Client: The target is a DUF1971 domain-containing protein from Pseudomonadota: MNQKDCLALPPGAQAYKRTPVFTQDTVPAGLLRDHVTREGTWALIHVLEGVVRYRVPGLDVEQDLHPAAAPGVVLPQMPHSVQPVGAVRFFVEFYALQPQEQAGRPGLPSTGLVE

The starting minibinder is: SLEELLREIVREIRKHMRAFAYYYRRIVEEKDESAVSLLAKAIYHINQYFYSYQRLASPEATRRVRRLVKPVWKAYREVLRARGIPDDDDEGPQ

This is the structural model for those sequences.
Amino acid sequence: MNQKDCLALPPGAQAYKRTPVFTQDTVPAGLLRDHVTREGTWALIHVLEGVVRYRVPGLDVEQDLHPAAAPGVVLPQMPHSVQPVGAVRFFVEFYALQPQEQAGRPGLPSTGLVE
Amino acid sequence: SLEELLREIVREIRKHMRAFAYYYRRIVEEKDESAVSLLAKAIYHINQYFYSYQRLASPEATRRVRRLVKPVWKAYREVLRARGIPDDDDEGPQ
């Protein structure tokens, strides 16, 4: 059994943030190097066009993500990187089991507090 | 029972925390860089069990186990920062 079988969102994880759509020309350099999310943060890498190579060296994972494949799964605190393969469009969506706590906000929506 | 399952999850967390401590000492005291990948794997297992616990246990019980694990996460972050692997604060790309 390879470690790719361990890349899944936990049941009950909810999206709480996403990035703009990136291209090969707009992807931030920080994503092209090894980086991690904080504890309690998963992510999905959604490729809309083209191919993004996704690597998780600590788990010996290398995946070519594309629109017909399942999104890439980012695990909390695991070093990983992406590399566009030619022209791409992709975005990242962040998940938590308790999204209000993970976003740094207790309980009530901040819109009520602003106004 | 649910209570037996929760106790087993905490036992697994503590087992992997001991593995973490062993690899951490090899890194910081013996400068054994080959242990960095093993440290990351210990974190993977700790996290798998912790987030399973979080789904099943009360918020109060989860906070207690989080306090148990928090020092390990702090030490791990320091090891990663020393090697040029920053976390992105879950804000995504800058």

Consultant: All structures and binding effects here are computed predictions, with no experimental measurements behind them.

Client: In the binder, Y51 on helix 2 hydrogen-bonds to target E39 and the G40 backbone and rests against W42 and L97. Binder loop residue E91 grazes target K17. If we make Y51->M/E91->R, do we lose affinity?

Consultant: Yes, predicted affinity falls sharply, and no reliable bound structure emerges. Losing the tyrosine's contacts is a plausible cause, but this variant doesn't separate the changes. The starting design remains our template, the best so far.

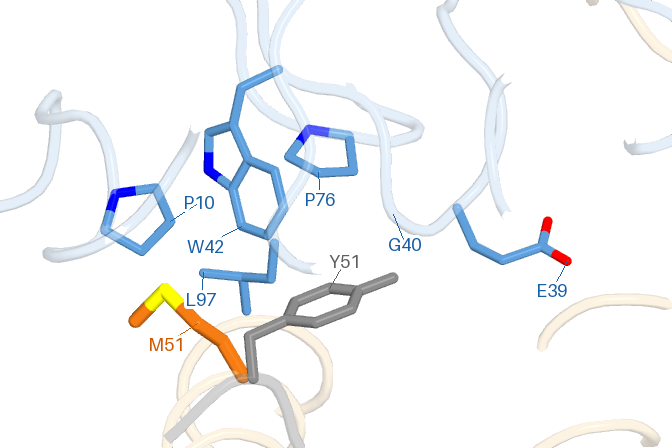
Y51->M near target E39, G40, W42 and L97, with the old side chain gray, the new one orange and target residues blue. In every panel, a dashed line is a polar contact in that particular model; the description keeps to bonds found in a majority of the models.

Client: On binder helix 2, K41 brushes target Q3 and G58, while N47 hydrogen-bonds to target Q77 and the P76 backbone. Does K41->L/N47->P give better affinity than the template has?

Consultant: No, far poorer predicted affinity, with no dependable binding position. Proline cannot make asparagine's side-chain hydrogen bonds and tends to disrupt helices, though K41->L may contribute too.

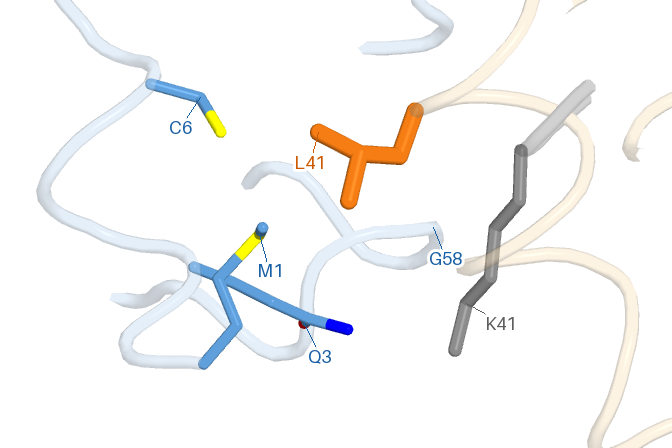
K41->L beside target Q3, C6 and G58.

Client: Binder Q54 on helix 2 leans on target L97, and loop residue I85 on target D34 and H35. Give me a call on Q54->M/I85->E: keep, cut, or indifferent?

Consultant: Cut; modelled binding is much worse, and the binder's placement becomes uncertain. A glutamate near target D34 could be repelled, but neither change is isolated.

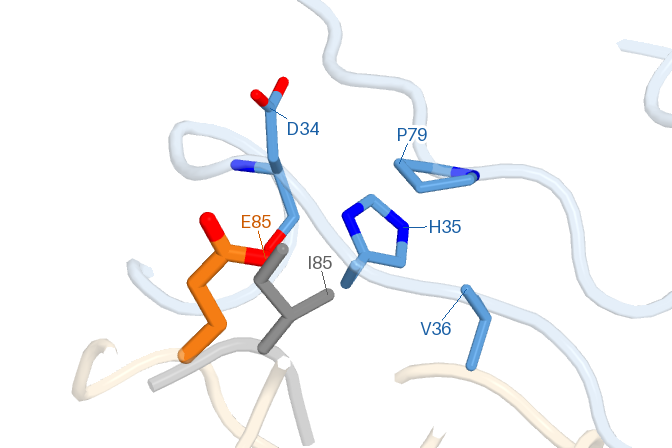
I85->E near target D34, H35 and V36.

Client: Binder Y76 on helix 3 lies against target Q77 and hydrogen-bonds to its backbone. Loop residue D88 just reaches target V36. What's the verdict on Y76->R/D88->S?

Consultant: Unfavourable, with much weaker predicted binding and no trustworthy complex. Flexible, charged arginine may be a poor substitute for the ring against target Q77, although the serine could also matter.

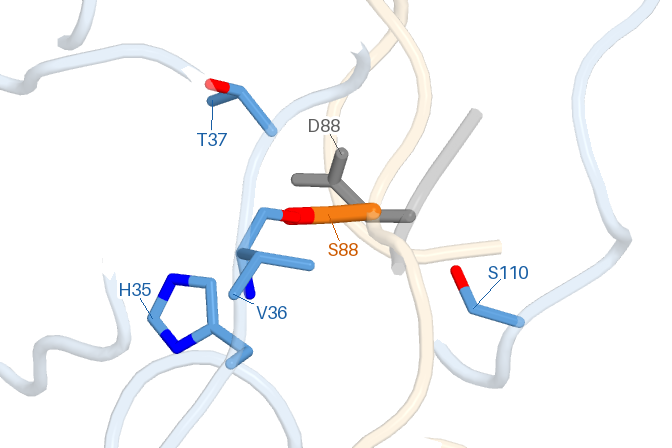
D88->S near target H35, V36 and T37.

Client: Binder K41 has only that light contact with target Q3 and G58. If we make K41->A alone, do we lose affinity?

Consultant: Yes, computed affinity falls. Alanine still skims target G58, and such faint contacts don't explain the loss.

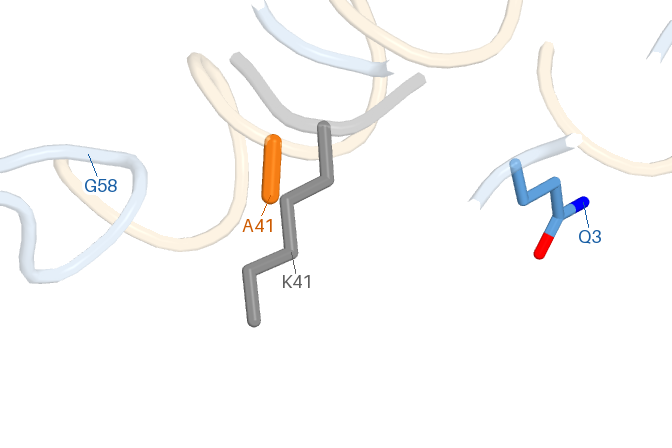
K41->A beside target Q3 and G58.

Client: Binder Y51 bonds to target E39 and G40 through its hydroxyl. Does Y51->F improve on the template's affinity?

Consultant: No, predicted affinity is far poorer. Phenylalanine touches target W42 and P76, but both hydrogen bonds vanish, the binder shifts, and its D90 loses a backbone bond to target K17. The hydroxyl probably helps hold the binder in position.

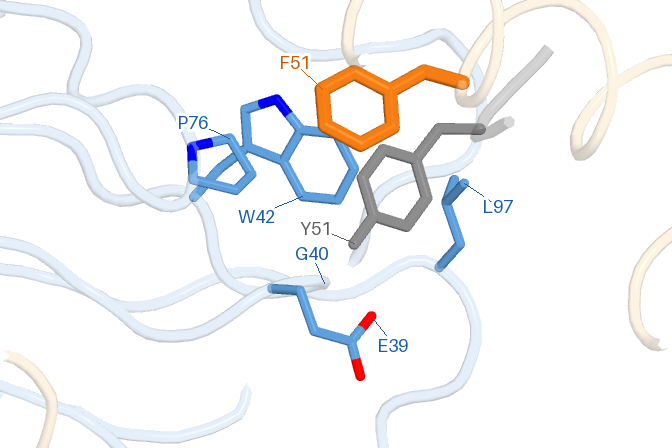
Y51->F among target E39, G40, W42, P76 and L97.

Client: R55 on binder helix 2 sits against target P11. Is R55->W a keep, a cut, or indifferent?

Consultant: Cut; predicted binding worsens. Tryptophan covers target P11 and G12, and binder Y44 gains a hydrogen bond to the target's C6 backbone. However, binder W73, P86 and D90 lose theirs to target Q77, V36 and K17. Accommodating the bulky ring may cost more elsewhere than it adds locally.

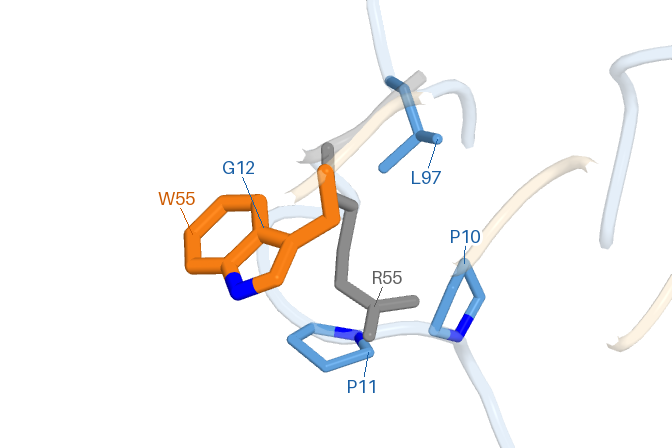
R55->W beside target P10, P11 and G12.

Client: Binder N47 bonds to target P76 and Q77, and in the binder's loop D90 makes a backbone hydrogen bond to target K17. What's the verdict on N47->L/D90->Y?

Consultant: Unfavourable, with far weaker computed binding and no convincing bound arrangement. Leucine, like proline, lacks asparagine's side-chain amide. That may explain both results at this position, but each variant includes a second change.

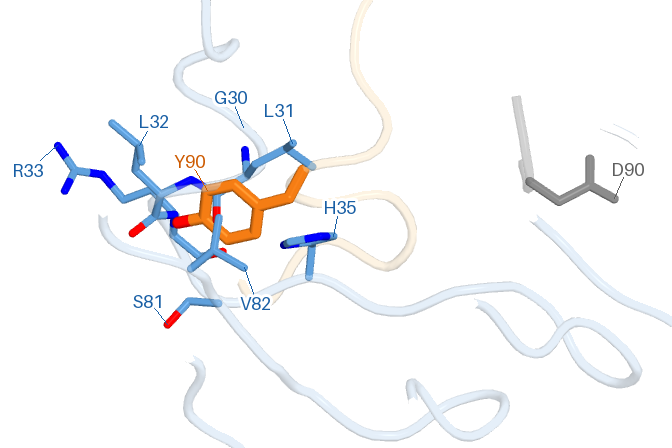
D90->Y, with the variant laid onto the template's pose, near target G30, L31, R33 and H35.

Client: D87, in the binder's loop, makes glancing contact with target V36. If we make D87->I, do we lose affinity?

Consultant: No, we are predicted to gain it, and this becomes the template. Isoleucine settles against target V36 and R38. A branched nonpolar side chain likely suits the valine and arginine's hydrocarbon stem better than aspartate does.

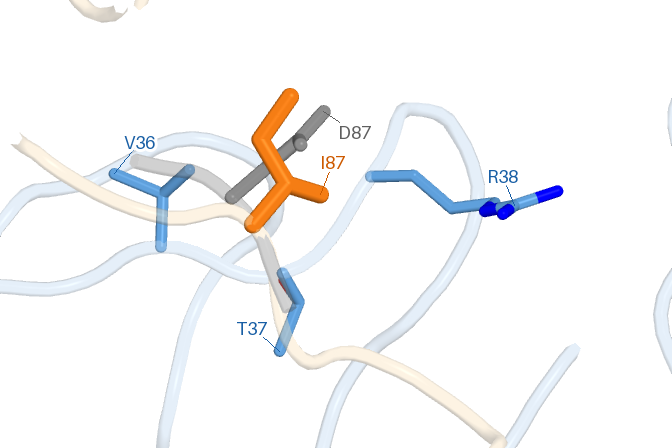
D87->I beside target V36, T37 and R38.

Client: Y44 on binder helix 2 rests on target L59, L75 and M78. Does Y44->F give better affinity than the new template has?

Consultant: No, about equal predicted affinity, so the template stands. Phenylalanine keeps those contacts and also meets target C6. This greasy patch seems to use the ring and have little need of the hydroxyl.

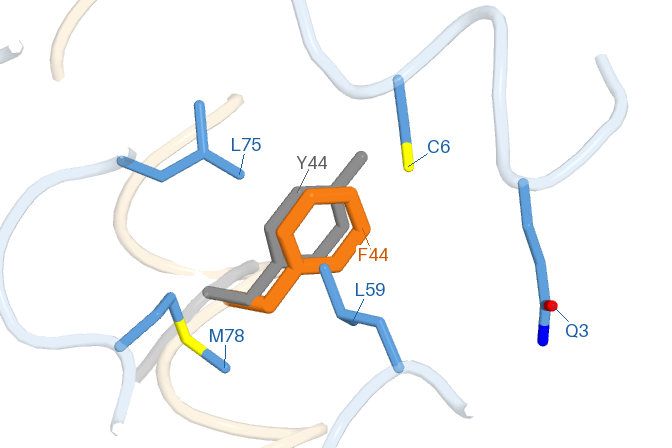
Y44->F among target C6, L59, L75 and M78.

Client: On the same binder helix, S37 and K41 both graze target G58, and K41 now brushes target D60. Give me a call on S37->K/K41->R.

Consultant: Keep; modelled binding improves, and both changes enter the template. The binder shifts, and each new residue forms a salt bridge with target D60. The lysine also lies against target G58, while the arginine hydrogen-bonds to that glycine's backbone. Pairing positive charges with the acid probably helps, though the credit can't be divided.

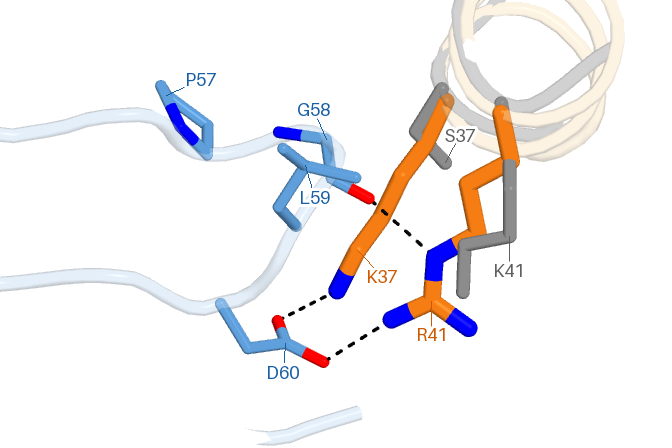
S37->K/K41->R near target G58, L59 and D60.

Client: Binder A40 on helix 2 only just reaches target M78 and P79, and binder D88 shares a backbone-to-backbone hydrogen bond with target V36. What's the verdict on A40->I/D88->I?

Consultant: Favourable: predicted binding improves, and both changes carry forward. I40 fits against target M78 and P79, while I88 keeps the backbone bond and nestles against target G30, L31 and H35. The binder moves, with its I85 gaining contact with target D34, and its D89 meeting target T37 and bonding to the R38 backbone. Burying more nonpolar surface is the likely benefit, at either site or both.

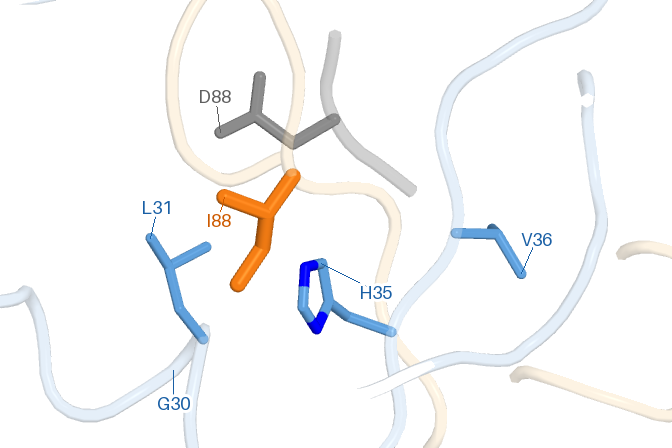
D88->I among target G30, L31, H35 and V36.

Client: Binder K31, in a loop, has no lasting target contact. W73 on helix 3 lies across target E39 and Q77 and hydrogen-bonds to the latter. If we make K31->G/W73->F, do we lose affinity?

Consultant: No, computed affinity is kept, and the template stays as it is. Phenylalanine covers the same residues without the hydrogen bond, and binder R77 loses a salt bridge to target E39. A smaller aromatic ring appears sufficient here.

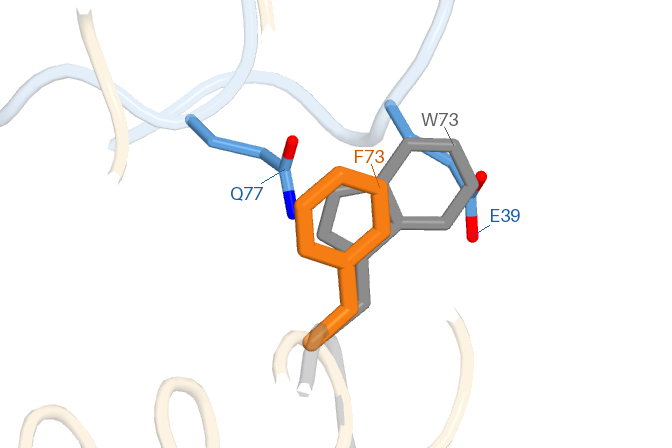
W73->F beside target E39 and Q77.

Client: Binder Y51 now contacts target G40, W42, P76 and L97, still bonding to the G40 backbone. Does Y51->M alone give better affinity than the template has?

Consultant: No, poorer predicted affinity. Methionine touches target P10 and W42 as the binder shifts, and target E39 trades its salt bridge with binder R77 for one with R66. A flexible nonpolar chain apparently cannot replace the ring and its hydrogen bond.

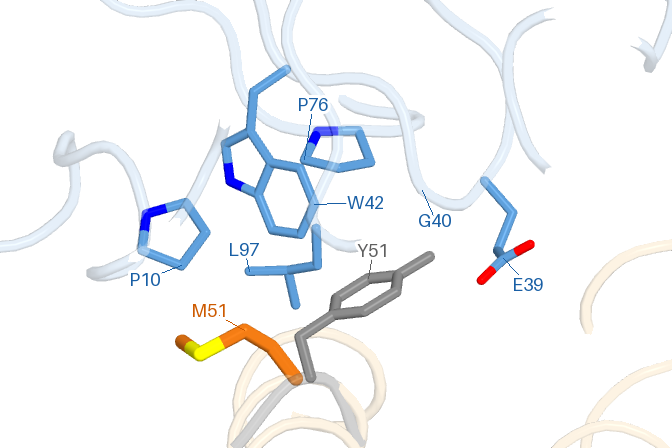
Y51->M among target P10, G40, W42, P76 and L97.

Client: Binder I88 sits against target G30, L31 and H35. Binder D90 touches target Y16 and F94, hydrogen-bonds to Y16 and K17, and forms a salt bridge with R38. Is I88->A/D90->E a keep, a cut, or indifferent?

Consultant: Indifferent; modelled binding is flat, so neither is adopted. Alanine retains target H35 and the backbone bond to V36, while glutamate retains the K17 bond and R38 salt bridge. Those links may matter more than the lost contacts, which cautions against crediting I88 alone for the earlier gain.

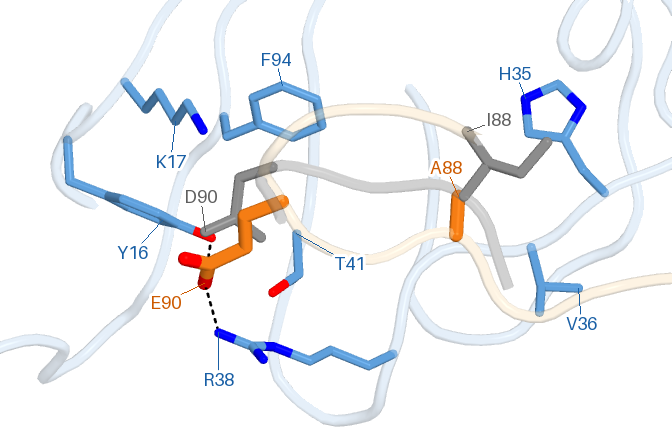
I88->A/D90->E near target Y16, K17, H35, V36 and R38.

Client: Binder R41 bonds to target G58 and pairs with D60, while binder E91 now lies against target R38 in a salt bridge. What's the verdict on R41->I/E91->W?

Consultant: Neutral. Predicted binding is essentially unchanged, and we retain the template. Isoleucine merely skims target G58, and both salt bridges go. Tryptophan spreads over target T19, F22, P28, L31 and F94, with a backbone bond to K17. Binder I87 and D89 gain contacts, but D90 loses its bonds to target Y16 and K17. Gains and losses may cancel.

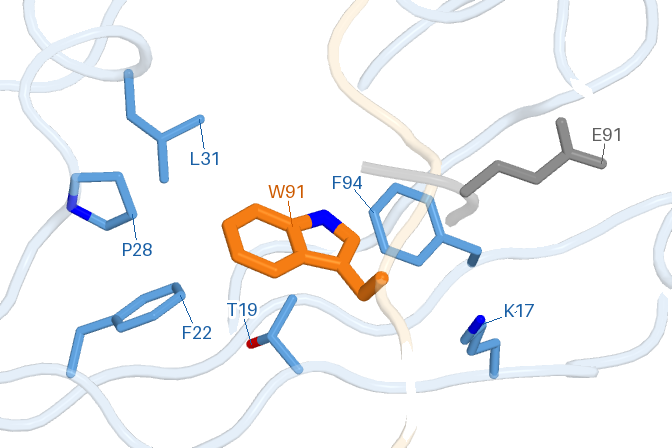
E91->W, with the old binder laid onto the new pose, near target K17, T19, F22, P28, L31 and F94.

Client: Binder Q54 leans on target L97, and binder W73 on target E39 and Q77. If we make Q54->E/W73->F, do we lose affinity?

Consultant: No, predicted affinity holds, and so does the template. Glutamate only brushes target L97 and Q98, and phenylalanine again keeps the ring contacts without the hydrogen bond. Binder I88 reaches target L113, and binder D90 exchanges its backbone bond to target K17 for a salt bridge, which may offset any loss.

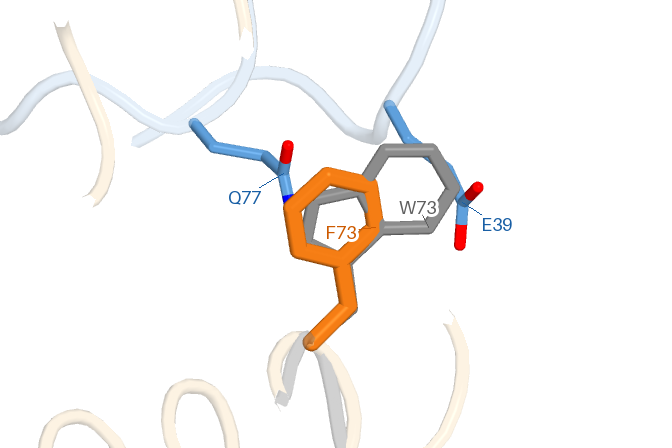
W73->F next to target E39 and Q77.

Client: Binder Y44 contacts target C6, L59, L75 and M78, and binder I87 contacts target V36 and R38. Does Y44->F/I87->L improve on the template's affinity?

Consultant: No, computed affinity is about equal, so neither carries forward. Both residues keep their partners, and leucine adds target T37. Binder L80 meets target P79, while binder D89 loses its bond to the target's R38 backbone. Both sites seem tolerant of similar hydrophobic side chains.

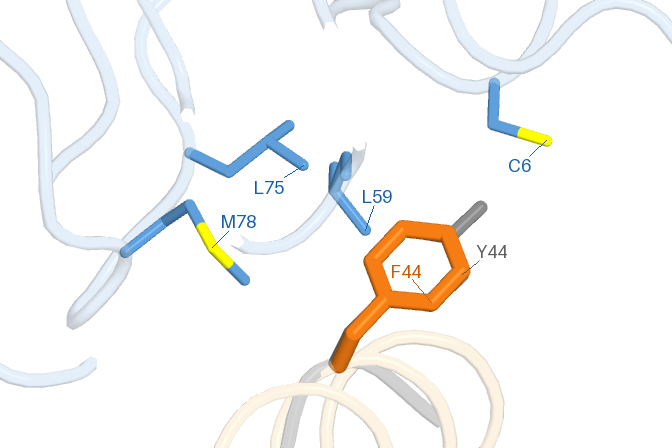
Y44->F beside target C6, L59, L75 and M78.

Client: Binder Y51 has its bond to target G40 and its contacts with W42, P76 and L97. Give me a call on Y51->L.

Consultant: Cut; predicted binding worsens. Leucine meets target P10 and W42, and the binder shifts, its Q54 leaving target L97 and its W73 losing the bond to target Q77. Like phenylalanine and methionine, leucine has no hydroxyl to offer target G40, probably their shared weakness.

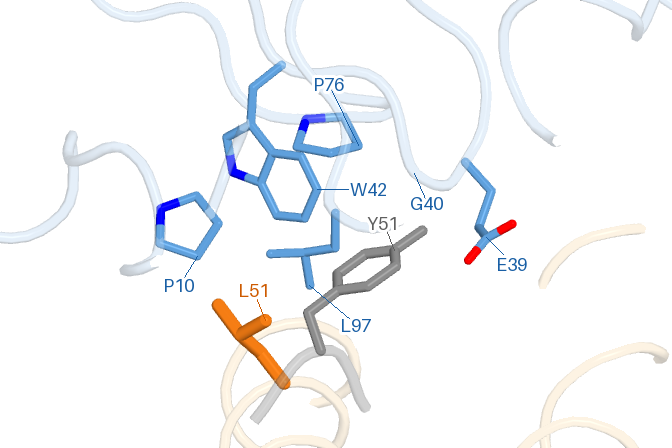
Y51->L among target P10, G40, W42, P76 and L97.

Client: Which design is best overall?

Consultant: The template carrying S37->K/A40->I/K41->R/D87->I/D88->I, which has a confidently modelled interface and is predicted to bind far better than the start: SLEELLREIVREIRKHMRAFAYYYRRIVEEKDESAVKLLIRAIYHINQYFYSYQRLASPEATRRVRRLVKPVWKAYREVLRARGIPIIDDEGPQ

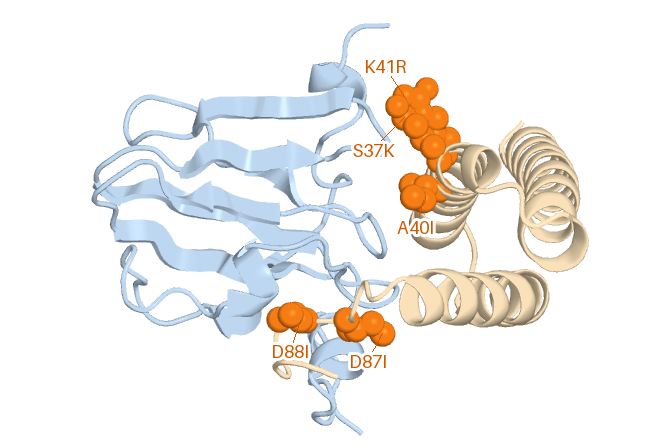
The whole final complex, with the target pale blue, the binder pale orange and side chains that differ from the start as orange spheres.

Client: What does this target want from a binder?

Consultant: Most clearly, the predictions favour tyrosine at binder position 51, with its ring against target W42 and its hydroxyl on the G40 backbone. Along the same helix, they favour positive residues at 37 and 41 facing target D60, and nonpolar bulk at 40 against target M78 and P79, though those come from paired changes. Either tyrosine or phenylalanine serves at 44, and tryptophan or phenylalanine at 73.

In the binder's loop, they favour isoleucine or leucine at 87 against target V36 and R38, with the neighbouring backbone bonds to V36 intact. Positions 88, 90 and 91 appear to allow some variety.

Binder N47, Y76 and I85 are prudent to keep, the first two for hydrogen bonds around target P76 and Q77 and the last for contact with target D34 and H35, although none is changed alone. The predictions argue against purely nonpolar replacements at 51, tryptophan at 55 and alanine at 41, and less certainly against proline within helix 2 or an acid beside target D34.